# Editing a nanobody against thioredoxin 1

The target is thioredoxin 1 from Pseudomonadota, a small redox protein, and the binder is a 121-residue nanobody.

Target sequence: MAEIISLGTDNFSRVVNHGLDEAVIYFFASWCRPCRTMRPVFDELVLRGLPSGVSFGIVDIGQAPTIAQTYGIRSVPSVGIFRQGKLLAVVPGEVSIDEVLSRVQRALGPQFL

Starting binder: QVQLVESGGGLVQAGGSLRLSCAASGFTSGIVMMHWYRQAPGKEREWVAAIDVVEDSTHYADSVKGRFTISRDNAKNTVYLQMNSLKPEDTAVYYCNVWNLITPTEFEPYWGQGTQVTVSS

Co-folded model of the target and the binder:
Amino acid sequence: MAEIISLGTDNFSRVVNHGLDEAVIYFFASWCRPCRTMRPVFDELVLRGLPSGVSFGIVDIGQAPTIAQTYGIRSVPSVGIFRQGKLLAVVPGEVSIDEVLSRVQRALGPQFL
Amino acid sequence: QVQLVESGGGLVQAGGSLRLSCAASGFTSGIVMMHWYRQAPGKEREWVAAIDVVEDSTHYADSVKGRFTISRDNAKNTVYLQMNSLKPEDTAVYYCNVWNLITPTEFEPYWGQGTQVTVSS
């Protein structure tokens, strides 16, 4: 069953850097109105799932400012694509699920679509 | 011109208190987050506290929770850090950091120059 991991300063390093091979992470903030529109798109991606057990997480950057600083997140909503703790790509803004899937393939390789 | 001016640093004995201020000016609108960071000699800069301007909520690093309080004055665009029960480990340069919206989805961080806090035993 696909599950969304709530990520913050307490668990990001353990879960993303040391626990997971690949992750797709949704970055949002309380002040971000477009984040409400993009969240259903991210939720649909999670429901579909991705091959090879890619994990899904969310980060409220207002509650975890060090994560935003570490990875240079300057825009919300954003979807970040991670491999072994490295941020490979950022998909900023309100985008379709097809655009997110295309960016996952580009970042992680064709086997992930 | 955008300015962040920290003040209130100094030398204090362990167990004492200090209150830091950061006055933000030159921002026409759009401040959404205000933060305090610190950097001790030979260490990386670490986050201390944040205030979410939109939700008026506060957040703290575990190392300062219960001892430090972040607050702000809406009328002055000023953020404060009340530091109580100070320890020598709190010795650092303290930096104000502000996130300001550029567009509804993009923000830019701004940093102050820092203010030295030294806690002697």

The site spans the target's loop at Ser30 to Cys32, the helical Arg33 and Pro34, the stretch from Asp60 to Gln69, and the loop from Ile73 to Pro77. Numbering runs sequentially along each chain, without an antibody scheme.

All structures and outcomes here are computed, not measured. Each trial edits the binder and is compared with the parent sequence, the best design up to that point.

## Trial 1: F107L, E108K, P109G

Problem: Assume F107L, E108K and P109G are introduced. Is binding predicted to drop?

Solution: Yes, sharply, and no reliable pose emerges. In the parent's CDR3, Phe107 packs against target Trp31, Ile61 and Ile73 to Ser75, Pro109 rests on target Arg74, and Glu108 has no steady partner. Losing the ring, reversing a charge and loosening the backbone could each contribute.

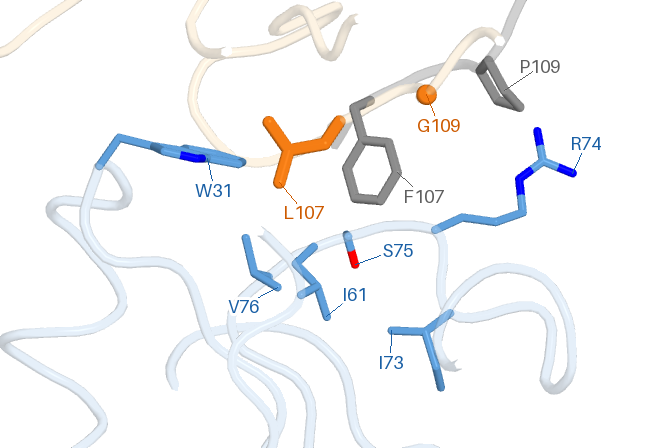
F107L and P109G near target Trp31, Ile61 and Arg74, with old side chains gray, new ones orange and target residues blue. Here and below, any dashes link polar atoms that lie close in one sampled model; the description keeps to bonds found in a majority of the models.

## Trial 2: V32I, V54Q

Problem: True or false: V32I with V54Q strengthens predicted binding.

Solution: False; it gets weaker. Both valines, in CDR1 and CDR2, lie against target Trp31, as do their larger replacements. The contacts do not explain the loss.

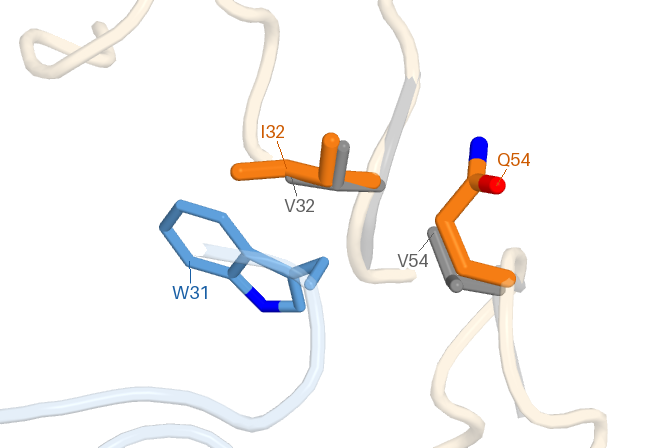
V32I and V54Q beside target Trp31.

## Trial 3: M34S, H59M, P104D

Problem: How would M34S, H59M and P104D change engagement with the target?

Solution: They strengthen predicted engagement and are carried forward. In CDR2, His59 packs only on target Gln63, while flexible Met59 also reaches Gly62 and Pro65. Asp104 in CDR3 gains a contact with target Pro34, and position 34 of the binder stays out of contact.

Elsewhere, binder Ser57 gains a hydrogen bond to target Gln63, and binder Asp62 no longer sits near the like-charged target Asp10. Broader packing plausibly helps, though no edit is isolated.

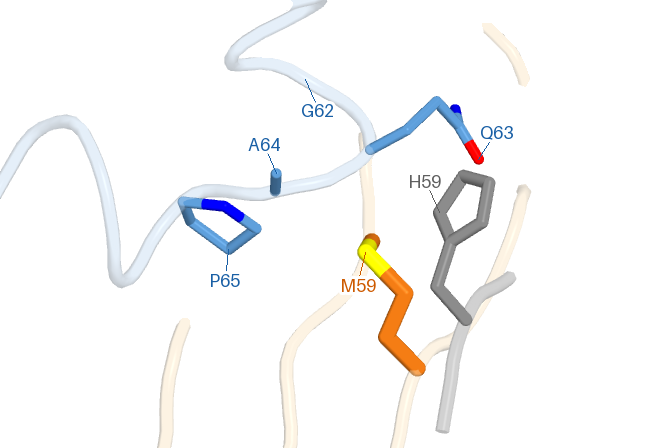
H59M beside target Gly62, Gln63, Ala64 and Pro65.

## Trial 4: V54E, D104S

Problem: Suppose V54E and D104S are made. Is binding predicted to fall?

Solution: Yes, steeply. Glu54 still packs on target Trp31, but brings a charge to a nonpolar contact. Ser104 only grazes target Pro34, where aspartate packs. The binder also loses hydrogen bonds from Glu55 to target Ser30 and from Ser57 to target Gln63, suggesting that CDR2 is unsettled.

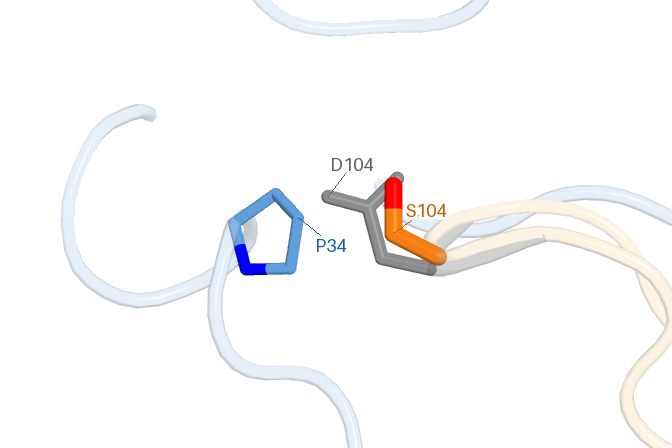
D104S beside target Pro34.

## Trial 5: M33L, D52N, P109E

Problem: True or false: M33L, D52N and P109E improve predicted binding.

Solution: True, and all three join the parent sequence. Leu33 keeps methionine's packing on target Trp31, Gly62 and Pro65. Asp52 hardly reaches the target, whereas Asn52, whose amide can donate a hydrogen bond, bonds to the backbone of target Gly62.

Glu109 replaces proline's packing on target Arg74 with a salt bridge and hydrogen-bonds to target Gln69. These polar links probably outweigh some packing lost by binder Met59 and Phe107.

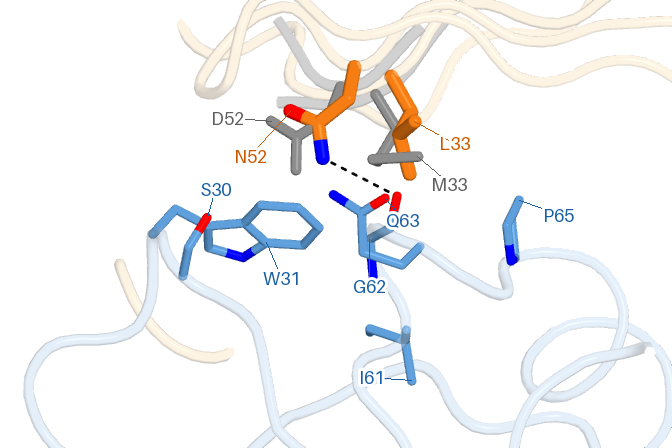
M33L and D52N near target Trp31, Gly62 and Pro65.

## Trial 6: D104W, E109Q

Problem: What would D104W and E109Q do to engagement?

Solution: They greatly weaken it in the model. Trp104 packs on target Arg33 instead of Pro34. Neutral Gln109 keeps the hydrogen bond to target Gln69 but cannot form the salt bridge with Arg74. Binder Tyr37 also loses its bond to target Gln69. Either edit could be responsible.

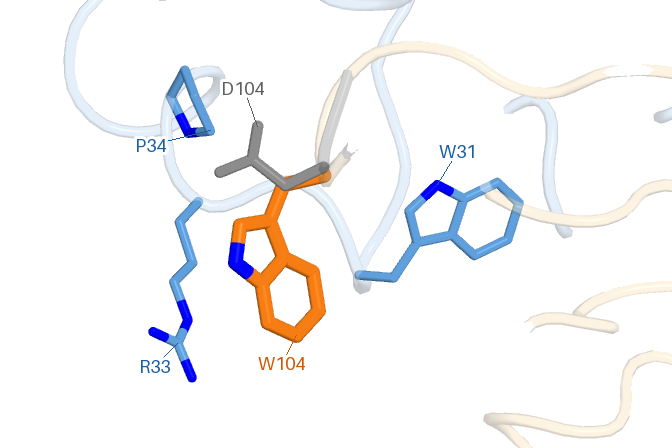
D104W near target Trp31, Arg33 and Pro34.

## Trial 7: N52R, L101K, F107L

Problem: Assume N52R, L101K and F107L are introduced. Is binding expected to drop?

Solution: Yes, drastically, and the binder's placement becomes uncertain. Long, charged side chains replace Asn52, which bonds to target Gly62, and Leu101, which lies on target Trp31. The ring against target Ile61 and Arg74 goes too, so the damage may be shared.

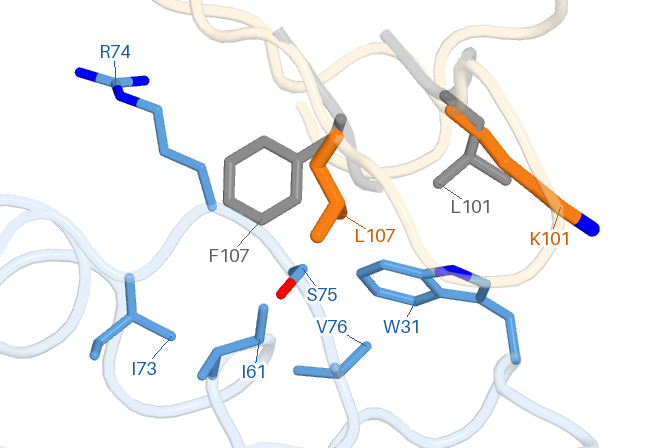
F107L and L101K near target Trp31, Ile61 and Arg74.

## Trial 8: E55L, S57R, D104S

Problem: True or false: E55L, S57R and D104S strengthen predicted binding.

Solution: False; it weakens. Leu55 removes a negative charge near target Asp60 and packs on Ser30 and Gln63, but gives up glutamate's hydrogen bonds to both. Arg57 bonds to target Gln63, which serine only brushes, while Ser104 loosens the contact with target Pro34. The losses apparently outweigh the gains.

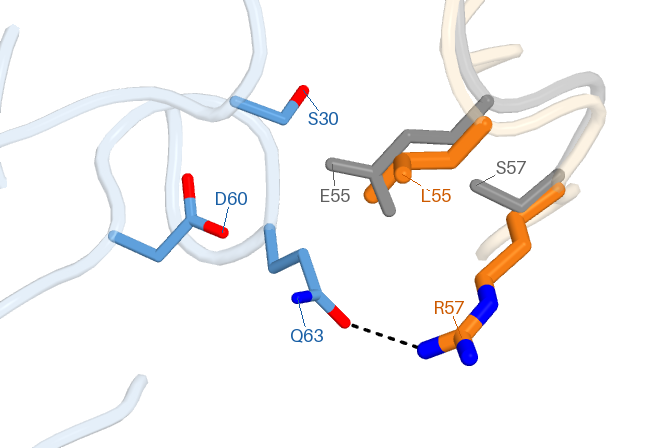
E55L and S57R near target Ser30, Asp60 and Gln63.

## Trial 9: E55I, D104W

Problem: How would E55I and D104W alter engagement?

Solution: Predicted engagement becomes far weaker. Ile55 packs on target Gln63 but loses glutamate's hydrogen bonds. Trp104 again trades target Pro34 for Arg33, and binder Glu106 again comes off target Ser75. The repeat suggests that a bulky residue at 104 disturbs CDR3.

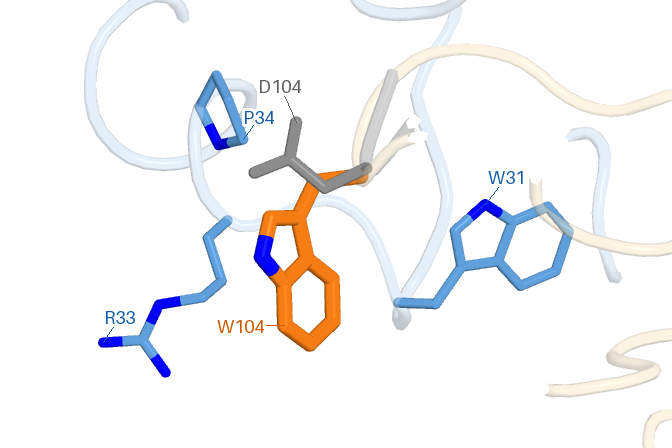
D104W beside target Trp31, Arg33 and Pro34.

## Trial 10: V32P, F107S

Problem: With V32P and F107S in place, is binding predicted to drop?

Solution: Yes, heavily, with no dependable model of the complex. Proline may distort CDR1 where Val32 meets target Trp31. Serine is probably too small and polar to replace Phe107 against target Ile61 and Arg74.

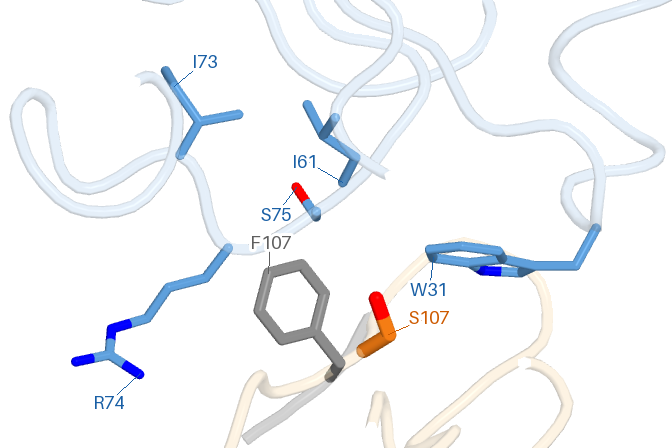
F107S near target Ile61, Ile73, Arg74 and Ser75.

## Trial 11: V54Y, T105F, E109I

Problem: True or false: V54Y, T105F and E109I tighten predicted binding.

Solution: False; it declines. Tyr54 adds target Ser30 to valine's contact with Trp31. Phe105 keeps the backbone hydrogen bond to target Val76, but packs on Ser75 instead of Pro34 and Val76. Ile109 touches target Gln69 and Arg74 without glutamate's hydrogen bond or salt bridge. The new packing seems a poor substitute.

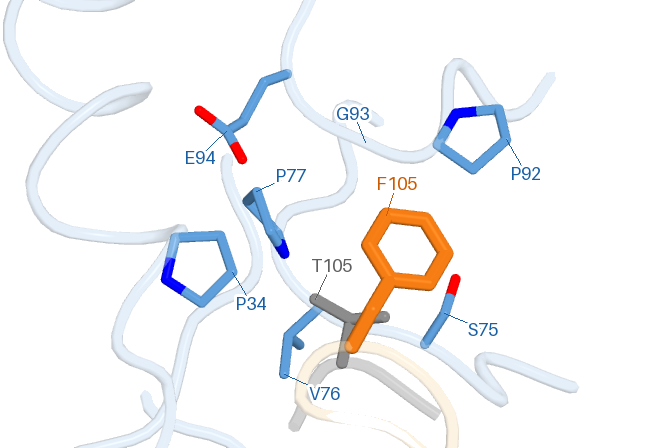
T105F near target Pro34, Ser75, Val76 and Pro77.

## Trial 12: N52D, M59H

Problem: How would N52D and M59H affect engagement?

Solution: They weaken it severely in the prediction, leaving the pose unresolved. Aspartate lacks the donor that Asn52 probably offers the backbone of target Gly62, and histidine may not match Met59's reach across target Gln63 and Pro65. Yet both residues occur in the starting binder, so their effect likely depends on the other edits.

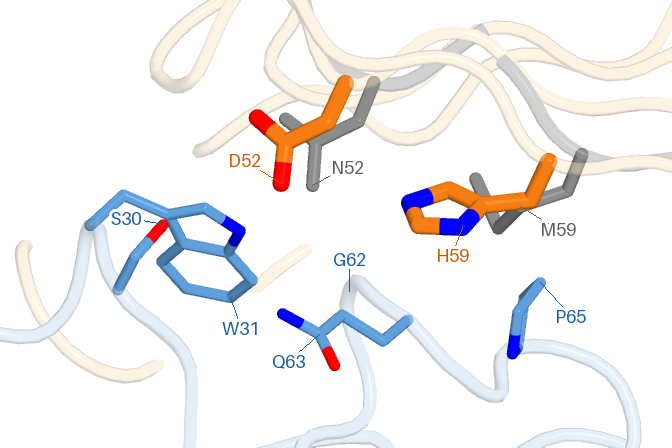
M59H and N52D near target Gly62, Gln63 and Pro65.

## Trial 13: S57T, F107W

Problem: Assume S57T and F107W are introduced. Is binding predicted to drop?

Solution: No, it is predicted to rise, and this becomes the parent sequence. Thr57 both hydrogen-bonds to and packs on target Gln63, which serine scarcely touches. Trp107 extends phenylalanine's packing on target Ile61 and Arg74 to Ile73 and Ser75.

The backbone bond to target Arg74 drops out, as does some packing by binder Leu33 and Trp99. The larger ring and threonine's extra methyl group plausibly more than compensate.

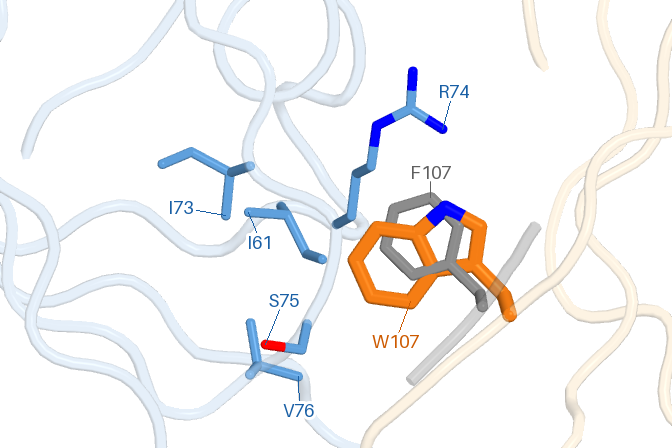
F107W beside target Ile61 and Ile73 to Val76.

## Trial 14: A50L, N52F, T105F

Problem: True or false: A50L, N52F and T105F strengthen predicted binding.

Solution: False; it is much weaker, and the binder cannot be placed reliably. In the parent, Ala50 skims target Pro65, Asn52 bonds to target Gly62, and Thr105 fits against target Pro34 and Val76. Every replacement is larger, so crowding is a reasonable guess.

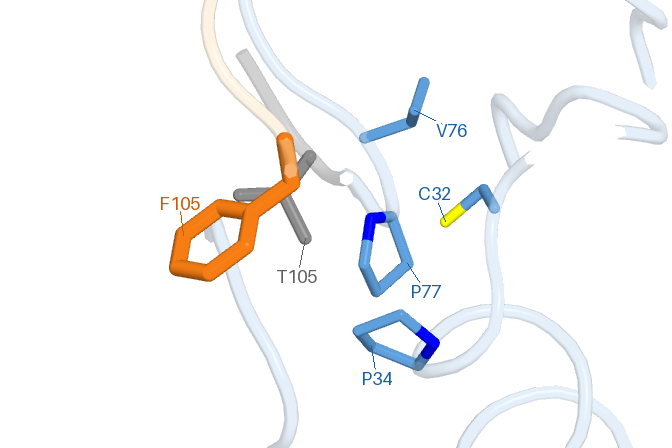
T105F near target Cys32, Pro34, Val76 and Pro77.

## Trial 15: L33F, V54Q

Problem: How would L33F and V54Q change engagement?

Solution: Modelled engagement falls a long way. Phe33 adds target Trp31 and Ile61 to leucine's contacts with Gly62 and Pro65, and Gln54 sits more fully on target Trp31 than valine does. Binder Trp107 even gains a backbone bond to target Arg74. Thr57 loses its hydrogen bond to target Gln63, but that hardly explains so large a decline.

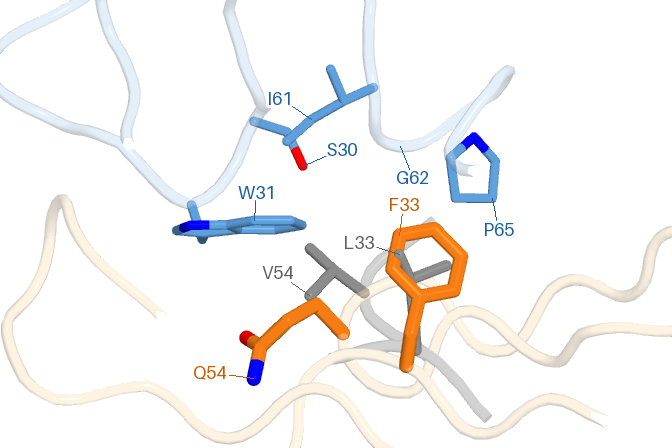
L33F and V54Q near target Trp31, Ile61, Gly62 and Pro65.

## Trial 16: V53F, T103N

Problem: Suppose V53F and T103N are made. Is binding predicted to fall?

Solution: No, it stays about level, and the parent is kept. Neither position, in CDR2 or CDR3, has a steady target contact before or after, which probably explains the tolerance.

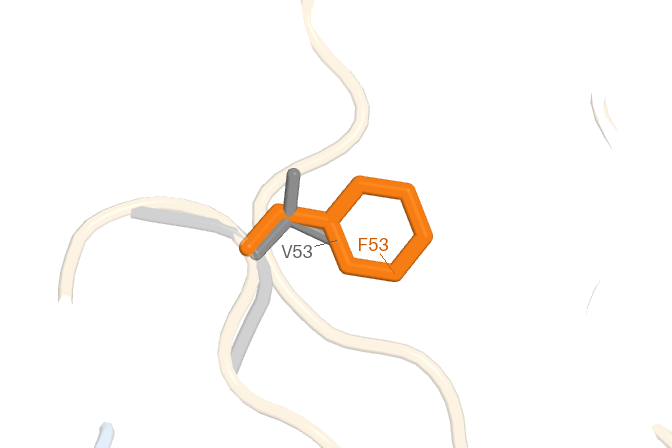
V53F, with no target residue near enough to draw.

## Trial 17: T58P, T103N

Problem: True or false: T58P with T103N improves predicted binding.

Solution: False; it is essentially unchanged, so the parent stands. Old and new residues alike lack lasting target contacts. CDR2 apparently accommodates proline even between binder Thr57 and Met59, which both touch the target.

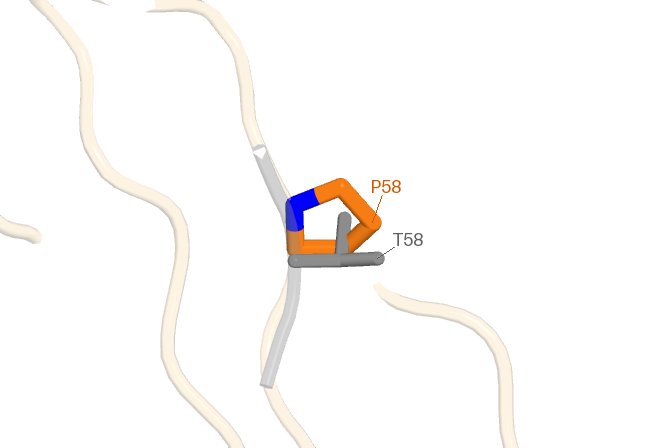
T58P, with no target residue within drawing range.

## Trial 18: N52G, L101H, D104G

Problem: What would N52G, L101H and D104G do to engagement?

Solution: They sharply reduce predicted engagement, and no convincing pose remains. Gly52 has no side chain to bond to target Gly62, and His101 is more polar than the leucine on target Trp31. Asp104 only skirts target Trp31 to Pro34 in this parent, but glycine there may loosen CDR3.

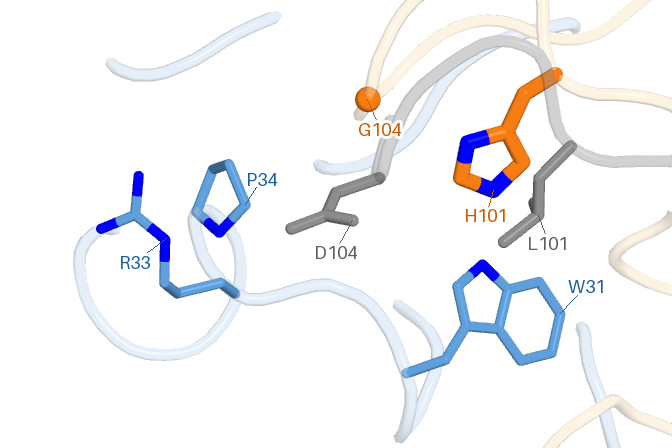
D104G and L101H near target Trp31, Arg33 and Pro34.

## Trial 19: H35F, E55I, E109K

Problem: Assume H35F, E55I and E109K are introduced. Is binding predicted to drop?

Solution: Yes, it drops. Phe35 packs on target Pro65 as histidine does, and Lys109 bonds to target Gln69, which this parent's glutamate only grazes. However, Ile55 forfeits the hydrogen bonds to target Ser30 and Gln63, and Thr57 loses its own to Gln63. That broken network is a likely cause.

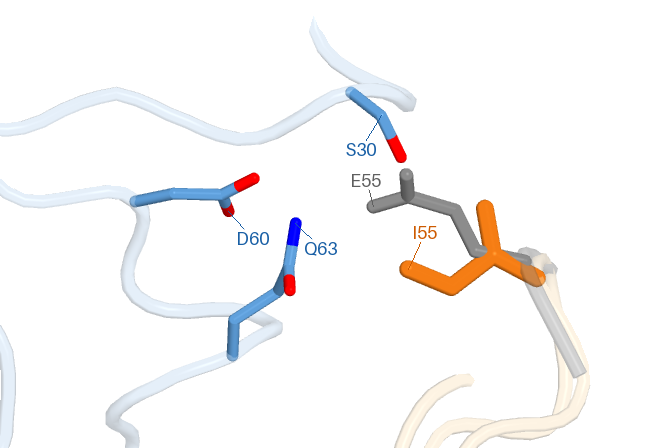
E55I near target Ser30, Asp60 and Gln63.

## The final design

The best design comes from trial 13 and carries M33L, M34S, D52N, S57T, H59M, P104D, F107W and P109E. It is predicted to bind far better than the starting binder, with a confidently modelled interface.

Final binder: QVQLVESGGGLVQAGGSLRLSCAASGFTSGIVLSHWYRQAPGKEREWVAAINVVEDTTMYADSVKGRFTISRDNAKNTVYLQMNSLKPEDTAVYYCNVWNLITDTEWEEYWGQGTQVTVSS

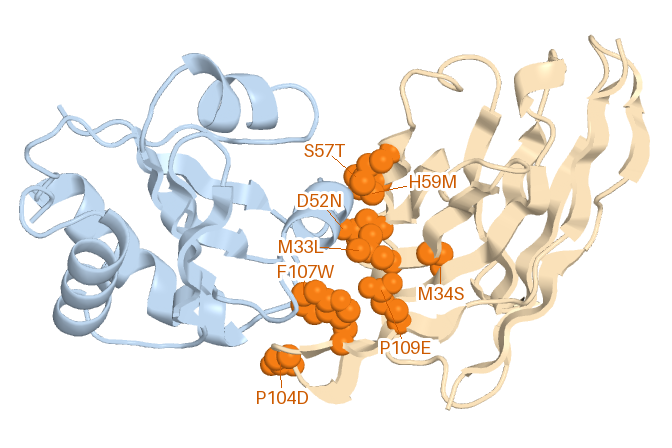
The whole final complex, with the target pale blue, the binder pale orange and the changed side chains as orange spheres.

## What this target wants from a binder

The predictions favor a large aromatic residue at binder position 107, where tryptophan covers target Ile61 and Ile73 to Ser75. Nearby, compact Thr105 fits target Pro34 and Val76 and pairs with the Val76 backbone. Nonpolar Val32 and Leu101 cover target Trp31, while binder Leu33, His35, Met59 and Trp99 surround target Pro65. In the framework, Trp47 packs on target Thr66 and Tyr37 bonds to target Gln69.

CDR2 does best in the models with hydrogen-bonding side chains: Asn52 for the backbone of target Gly62, Glu55 for target Ser30 and Gln63, and Thr57 for Gln63. Glu55 appears worth keeping despite nearby target Asp60. Asp104 and Glu109 are also favored, although their contacts are faint in the final model.

Since edits always come in groups, the warnings are inferences. The predictions disfavor leucine or serine at 107, replacing Asn52 or Leu101, nonpolar residues at 55, and added bulk at 54, 104 or 105. Positions 53, 58 and 103 tolerate the edits tried, with no predicted gain.